# Changing a nanobody against adenosylmethionine decarboxylase

The starting design is a nanobody aimed at adenosylmethionine decarboxylase from Gammaproteobacteria.

Target: MSTRSSNRRHAALAGRHLLIECFGGHADLDAETLESLLRASAAAGGATVLSCHLHGFGAGRGVTGVALLAESHITVHTWPERGYAAFDVFMCGNCEARQAATIIEQAVPGATVDIHAVDRPRSGDRP

Starting design: QVQLVESGGGLVQPGRSLRLSCAASGYNLQYFGVAWYRQAPGKQRELVASINYDGSTNYADSVKGRFTISRDNGKNTVYLQMNSLKPEDTAVYYCNVFGGEYWGQGTQVTVSS

A model of the two together, with the target as the first chain:
């Protein structure tokens, strides 16, 4: 094992947390459909799903849920009345969090999607 | 906006084949589970076949070996190939995403002499 290999893995060990704002058809998906999307997204990111737990609040009232991963998690919460769905993808640095987000985006081609990325832990230059 | 539209139904004699199509707009079906259901007069809607995002399939016992579900991601379409049709396959056939609460008009399949 080399120090240089460990340094390259420093960024890989930092988790990537993507905050994903979806305006459009994601908001209308029910719990079972969202579960399929979370599982497909996790697979694209190279993550292993341990379990999924989703709760639908009733027709037209939204869904909240999580896919628990060996590598962290993906969550979702929808507000159909506002046409809005919030996802977050949190994966270890060895995963492709951006690929997971790409699946969420591609699932509804007409949706407007905005992604904000945060590394966790944040860089060591902080006061 | 999810919109699934079924087509391909018709009147056929026993032993013949039909292929049903399920097309989507507004959603990219390759990332979802999709299933075919059927409802005969006076009966409850029942699951016939399903295909998951990873391509895995499942079939009702009454159609195994005769029906095949498939997906063409380029056309954003799911198919149900129905071979060796029997009078008991007569029903309105619907497609839906897994757990979807919306139901389209369906497509009528009638198997009769």
């Amino acid at each position: 094992m080399s120090t240089r290999s460990s340094n390259r893995r420093h960024a890989a060990l930092a988790g990537r947390h993507l905050l994903i704002e979806c305006f459009g058809g994601h908001a209308d998906l029910d719990a079972e459909t969202l579960e399929s999307l979370l599982r497909a997204s996790a697979a694209a990111g190279g993550a292993t799903v341990l379990s999924c737990h989703l709760h639908g609040f009733g027709a037209g009232r939204g869904v909240t849920g999580v896919a628990l991963l060996a590598e962290s998690h993906i969550t979702v919460h929808t507000w159909p009345e506002r046409g809005y769905a919030a996802f977050d993808v949190f994966m270890c640095g060895n995963c492709e969090a951006r690929q997971a987000a790409t699946i969420i985006e591609q699932a509804v081609p007409g949706a407007t999607v905005d992604i904000h990325a945060v590394d966790r832990p944040r860089s060591g230059d902080r006061p | 906006q999810v919109q699934l539209v079924e087509s391909g139904g018709g009147l056929v004699q026993p032993g013949r084949s039909l292929r049903l199509s399920c097309a989507a707009s507004g959603y990219n079906l390759q990332y979802f589970g999709v299933a075919w259901y059927r409802q005969a007069p006076g009966k409850q809607r029942e699951l016939v076949a399903s295909i998951n995002y990873d391509g895995s399939t499942n079939y009702a016992d009454s159609v195994k070996g005769r029906f095949t579900i498939s997906r063409d991601n380029g056309k954003n379409t799911v198919y149900l190939q129905m071979n060796s049709l029997k009078p008991e396959d007569t029903a309105v056939y619907y497609c839906n995403v897994f757990g979807g609460e919306y139901w389209g008009q369906g497509t009528q399949v009638t198997v009769s002499s």

Every structure and outcome here is computed, with no experimental confirmation. Numbering runs sequentially along each chain, not by an antibody scheme.

In CDR1, Tyr27, Asn28, Tyr31 and Phe32 cover a largely nonpolar target patch that includes Leu29, Ile103, Ala107 and Val108. Tyr53 in CDR2 rests on the target's Arg39 and Ala40. The CDR3 backbone hydrogen-bonds to the target's Asp30, Glu32 and Thr33, while the binder's Glu101 lies near the like-charged Asp30.

Each design is compared with the parent, the best design so far. Changes are carried forward only when a design becomes the parent.

## Y53N

Q: How does Y53N alter the way the binder recognises the target?

A: Predicted recognition worsens. Tyr53 lies against the target's Arg39 and Ala40, a surface the smaller asparagine may not cover here. No reliable pose emerges.

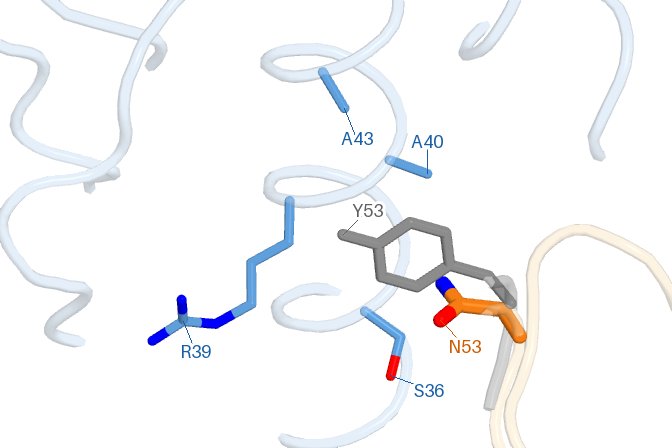
Y53N near Ser36, Arg39, Ala40 and Ala43, with the old side chain gray, the new one orange and target residues blue. The close-ups each come from a single predicted structure, whose polar contacts are dashed; the discussion ignores those that don't recur across predictions.

## Y27M, Y53N and E101R

Q: Do Y27M, Y53N and E101R reduce affinity?

A: Yes, predicted affinity drops sharply. Methionine lacks the hydroxyl and ring with which Tyr27 meets the target's Gly25, Leu29 and Val108. The pose is uncertain, and the three effects cannot be separated.

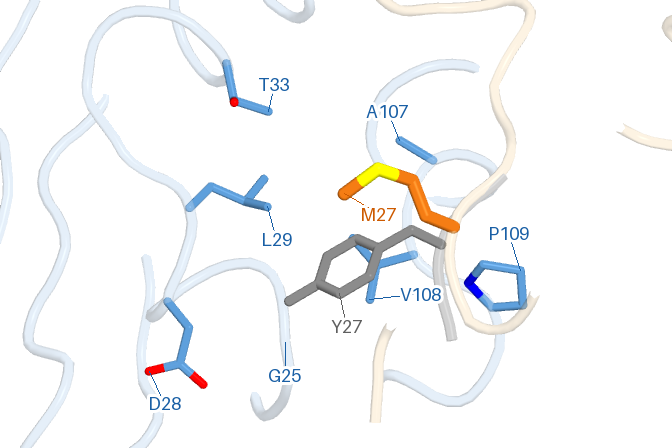
Y27M near target Gly25, Leu29 and Val108.

## F32L

Q: Suppose F32L were present. Would this be a poorer binder?

A: Yes, a much poorer one in the model, with no dependable pose. Phe32 sits against the target's Leu29, Thr33 and Ala107, and leucine may underfill that space in this parent.

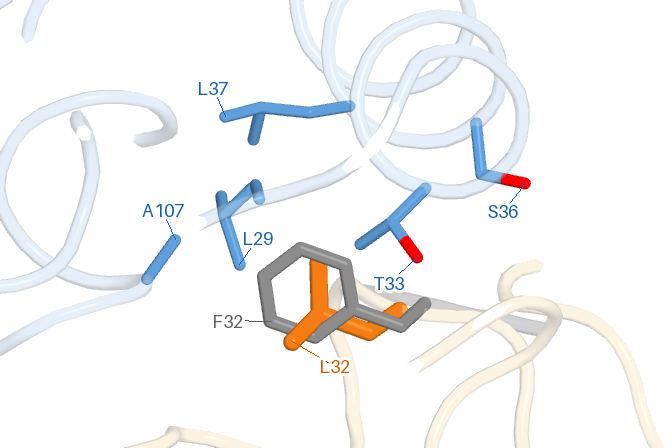
F32L near target Leu29, Thr33 and Ala107.

## G33L and N52D

Q: If G33L and N52D were made, would binding suffer?

A: No, predicted binding would improve, and this becomes the parent. The contacts do not explain why. Leu33 only grazes the target's Ser36, as glycine did, and Asp52 loses asparagine's faint touch there. The binder's Gly99 also loses its hydrogen bond to the target's Glu32.

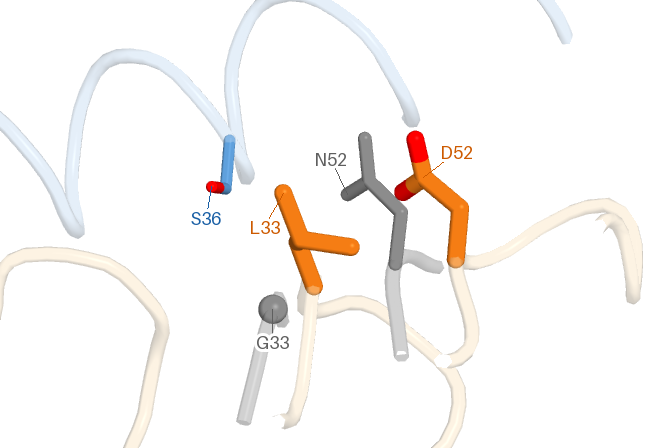
G33L and N52D near target Ser36.

## Y27H

Q: Is Y27H likely to hurt the interaction?

A: Yes, it likely hurts badly, and the pose is unresolved. Histidine is shorter and more polar than tyrosine, so it may neither reach the target's Gly25 backbone nor cover Leu29 and Val108.

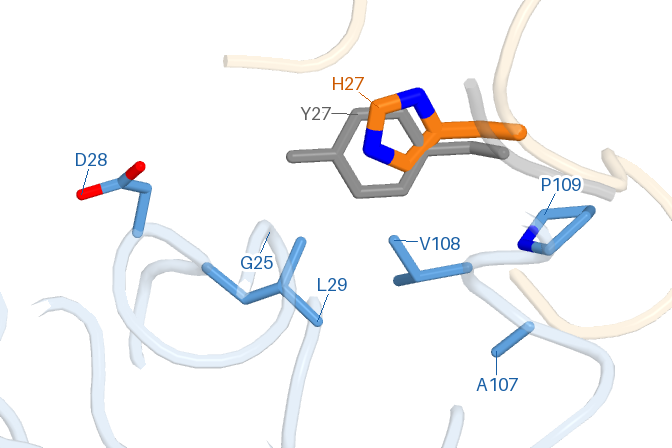
Y27H near target Gly25, Leu29 and Val108.

## L33S and G100R

Q: How do L33S and G100R alter recognition?

A: Predicted recognition worsens greatly, with no trustworthy pose. The binder's Leu33 and Gly100 only brush the target's Ser36 and Asp30, respectively, so lost contacts explain little.

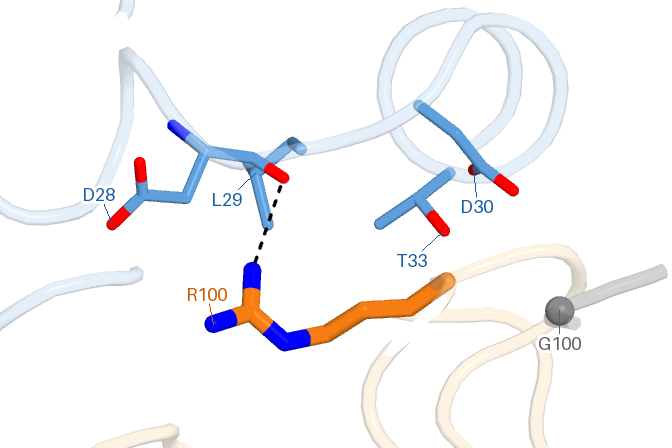
G100R near target Asp28, Asp30 and Thr33.

## F32L, Y53N and F98G

Q: Do F32L, Y53N and F98G reduce affinity?

A: No, they raise predicted affinity, giving a new parent. Leu32 keeps the target's Thr33 but loses Ala107. Asn53 trades tyrosine's packing for contact with the target's Ser36, including a hydrogen bond to its backbone.

Where Phe98 grazed the target's Glu32, the Gly98 backbone bonds to Asp30 and Thr33. The binder's Leu33 now rests on the target's Glu32. F32L and Y53N each hurt alone in the starting design, so context matters: removing the ring at 98 may let the loops settle differently.

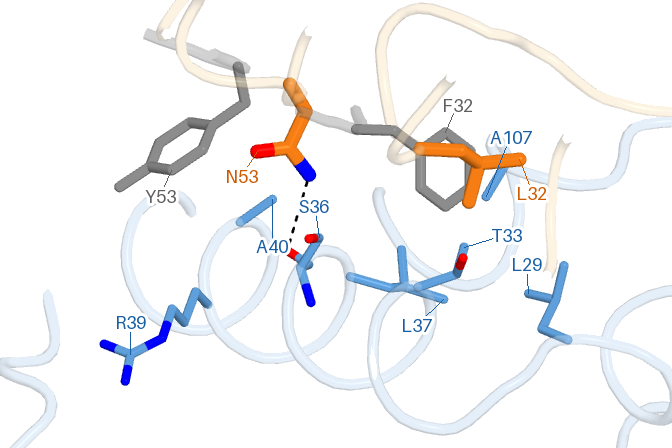
F32L and Y53N near target Thr33, Ser36, Ala40 and Ala107.

## N28W, D52L and V97W

Q: Suppose N28W, D52L and V97W were present. Would this be a poorer binder?

A: Yes, far poorer by prediction, with no settled pose. Asn28 hydrogen-bonds to the target's Gln106 and Ala107 backbones, Asp52 now bonds to its Ser36, and Val97 skims its Thr33. The bulkier replacements may disrupt those bonds or crowd the interface.

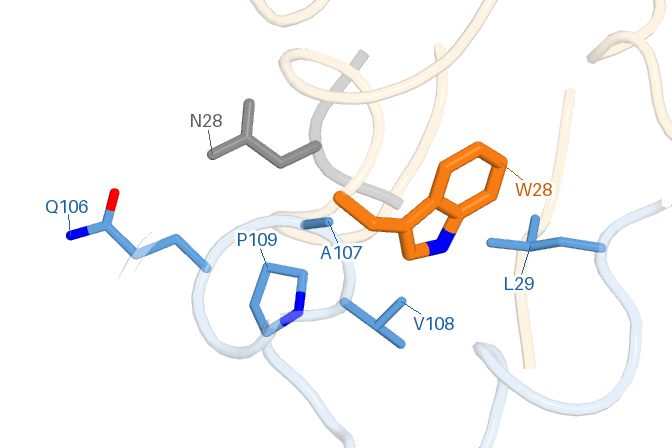
N28W laid onto the parent's pose, near target Gln106, Ala107 and Pro109.

## E101R

Q: If E101R were made, would binding suffer?

A: No, computed binding would improve, and this becomes the parent. Glu101 merely grazes the target's Gly60, whereas Arg101 forms a salt bridge with its Asp28. Positive charge appears to suit this acidic stretch.

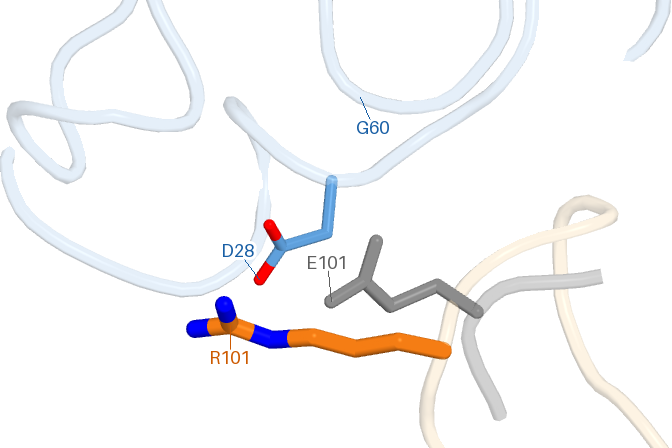
E101R near target Asp28 and Gly60.

## N53L

Q: Is N53L likely to hurt the interaction?

A: Yes, it likely does. Leucine still touches the target's Ser36 but cannot supply asparagine's hydrogen bond, a plausible cause. Elsewhere, Tyr27 loses the target's Leu29, and Tyr102 loses its packing and hydrogen bond with the target's Asp28.

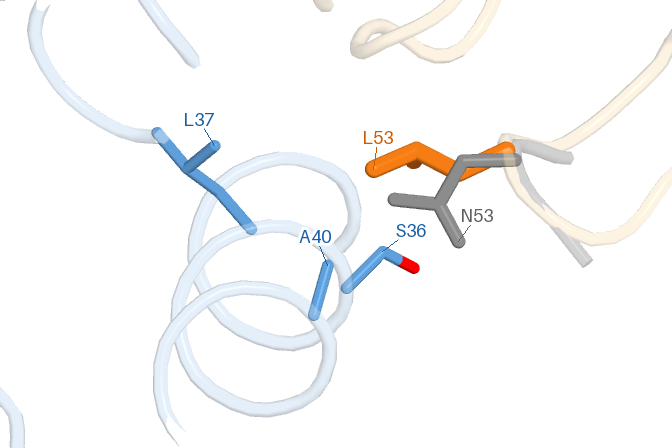
N53L near target Ser36, Leu37 and Ala40.

## D54E and R101Q

Q: How do D54E and R101Q alter recognition?

A: Modelled recognition worsens markedly. Neither acid at 54 makes steady contact, while neutral Gln101 gives up the salt bridge to the target's Asp28, making it the likelier cause. The binder's Tyr27, Asp52 and Tyr102 also lose hydrogen bonds.

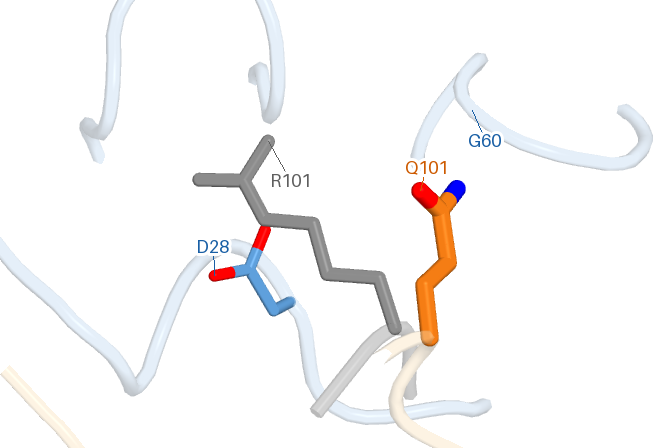
R101Q near target Asp28 and Gly60.

## L33E and G98I

Q: Do L33E and G98I reduce affinity?

A: Yes, predicted affinity falls steeply, and the pose is uncertain. Leu33 lies on the target's Glu32 and Thr33, where glutamate could be repelled. Branched isoleucine may obstruct the close approach of the Gly98 backbone to the target's Asp30.

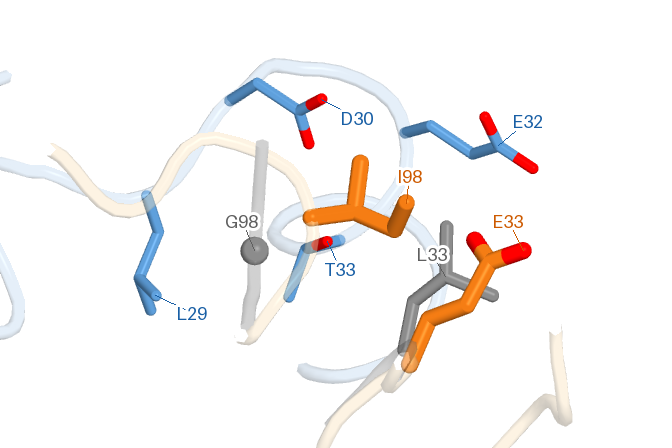
G98I and L33E near target Asp30, Glu32 and Thr33.

## Y27L, Y31H and D52Y

Q: Suppose Y27L, Y31H and D52Y were present. Would this be a poorer binder?

A: Yes, a far poorer one in the model, without a reliable pose. Tyr31 covers the target's Ile103, Gln106 and Ala107 and hydrogen-bonds to Gln106. Shrinking both tyrosines may weaken CDR1's hold, while a ring at 52 may disturb the bond to the target's Ser36.

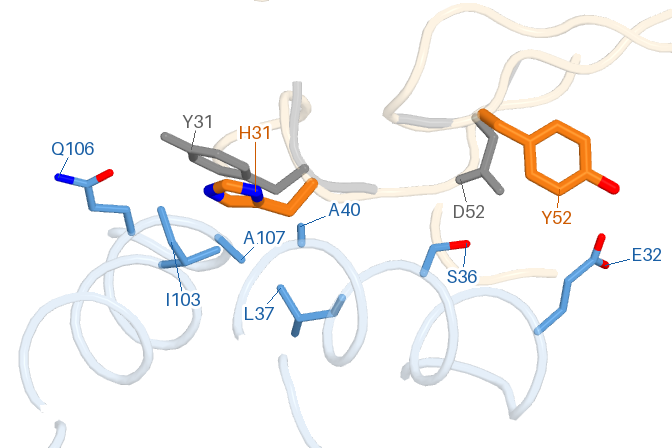
Y31H and D52Y laid onto the parent's pose, near target Ser36, Ile103 and Gln106.

## L32R

Q: If L32R were made, would binding suffer?

A: Yes, predicted binding would suffer severely, with no clear pose. Leu32 rests on the target's Thr33, in largely nonpolar surroundings that probably accommodate a long, charged side chain poorly.

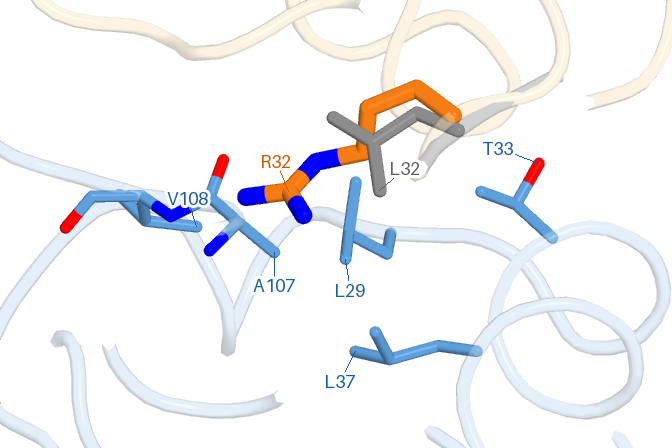
L32R laid onto the parent's pose, near target Leu29, Thr33 and Leu37.

## G100N

Q: Is G100N likely to hurt the interaction?

A: No, it should help, and this becomes the parent. Asn100 only brushes the target's Asp28, as glycine did, so the benefit may be indirect. The binder's Gly26 gains a backbone hydrogen bond with the target's Gly110, although Tyr102 loses its bond to the target's Asp28.

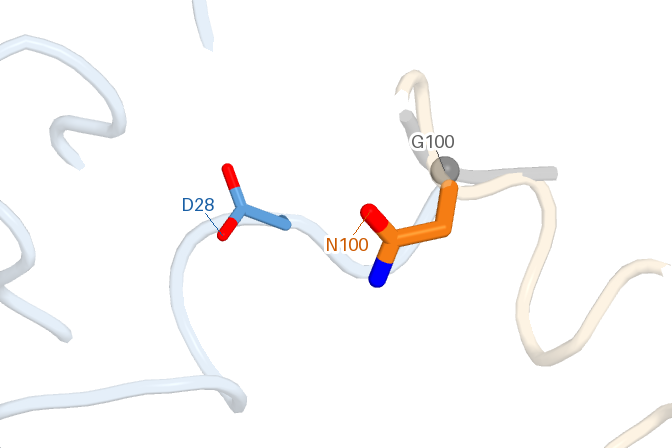
G100N near target Asp28.

## L33E, G98I and R101Q

Q: How do L33E, G98I and R101Q alter recognition?

A: Predicted recognition worsens greatly, and no firm pose appears. The first two changes have already hurt as a pair, and glutamine additionally removes the charge that pairs with the target's Asp28.

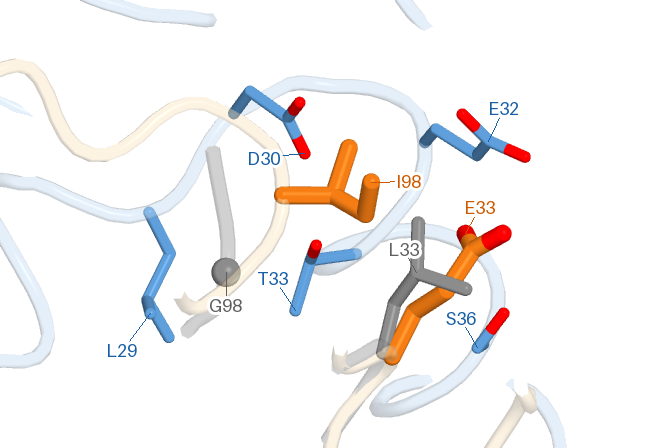
G98I and L33E laid onto the parent's pose, near target Asp30, Glu32 and Thr33.

## Y31D

Q: Does Y31D reduce affinity?

A: Yes, computed affinity drops sharply, leaving the pose in doubt. Short, charged aspartate probably cannot replace the ring over the target's Ile103 and Ala107 or reproduce the hydrogen bond to Gln106.

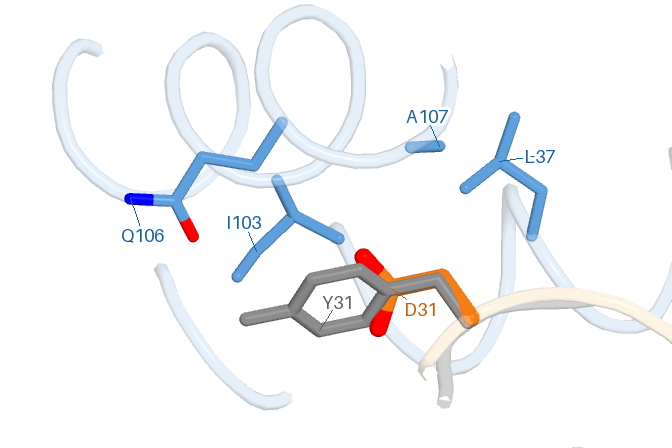
Y31D laid onto the parent's pose, near target Ile103, Gln106 and Ala107.

## G26E, G98I and G99S

Q: Suppose G26E, G98I and G99S were present. Would this be a poorer binder?

A: Yes, much poorer by prediction, with no dependable pose. Gly26 bonds to the target's Gly110, Gly98 bonds to its Asp30 and Thr33, and Gly99 skims that same stretch. Added side chains may crowd or stiffen these loops.

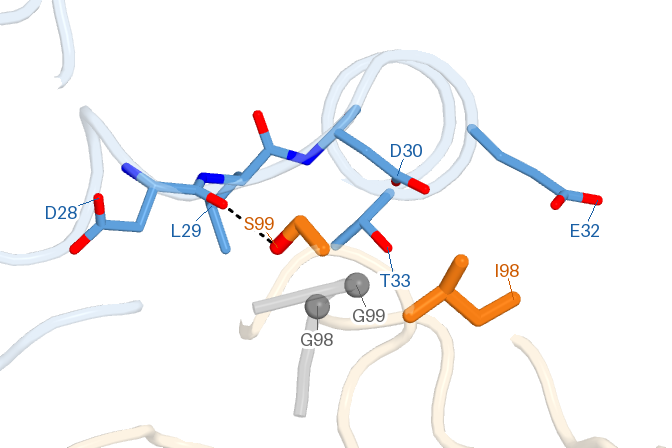
G98I and G99S near target Asp28, Asp30 and Thr33.

## Y27T and N100G

Q: If Y27T and N100G were made, would binding suffer?

A: Yes, modelled binding would suffer heavily, and the pose is unresolved. N100G undoes an earlier gain, while threonine is probably too short to span the target's Gly25, Leu29 and Val108 as Tyr27 does.

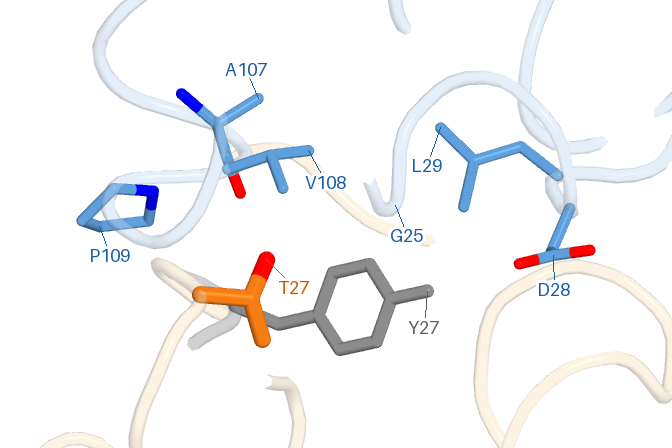
Y27T laid onto the parent's pose, near target Gly25, Leu29 and Val108.

## The best design

The best design carries F32L, G33L, N52D, Y53N, F98G, G100N and E101R. It is predicted to bind far better than the starting design, with a confidently modelled interface.

Final design: QVQLVESGGGLVQPGRSLRLSCAASGYNLQYLLVAWYRQAPGKQRELVASIDNDGSTNYADSVKGRFTISRDNGKNTVYLQMNSLKPEDTAVYYCNVGGNRYWGQGTQVTVSS

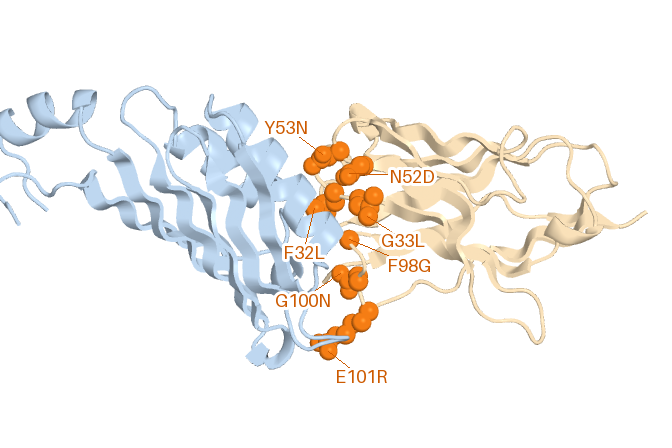
The whole final complex, with the target pale blue, the binder pale orange and side chains that differ from the start as orange spheres.

## What this target wants from a binder

In CDR1, the predictions favor tyrosines at 27 and 31, combining nonpolar packing with hydrogen bonds to the target's Gly25 and Gln106. Gly26 and Asn28 bond to the neighbouring target backbone, and leucines at 32 and 33 cover the target's Leu29, Glu32 and Thr33.

In CDR2, they favor the polar Asp52 and Asn53, both bonding to the target's Ser36. In CDR3, they favor glycine at 98 for close backbone contact, asparagine at 100, and arginine at 101 opposite the target's Asp28.

They disfavor replacing either tyrosine, placing charge at 31, 32 or 33, adding bulk at 28, 52 or 98, and neutralising 101, though several of these changes appear only in combination. Leu32 and Asn53 are favored only alongside the other retained changes, so they are best kept as part of that set.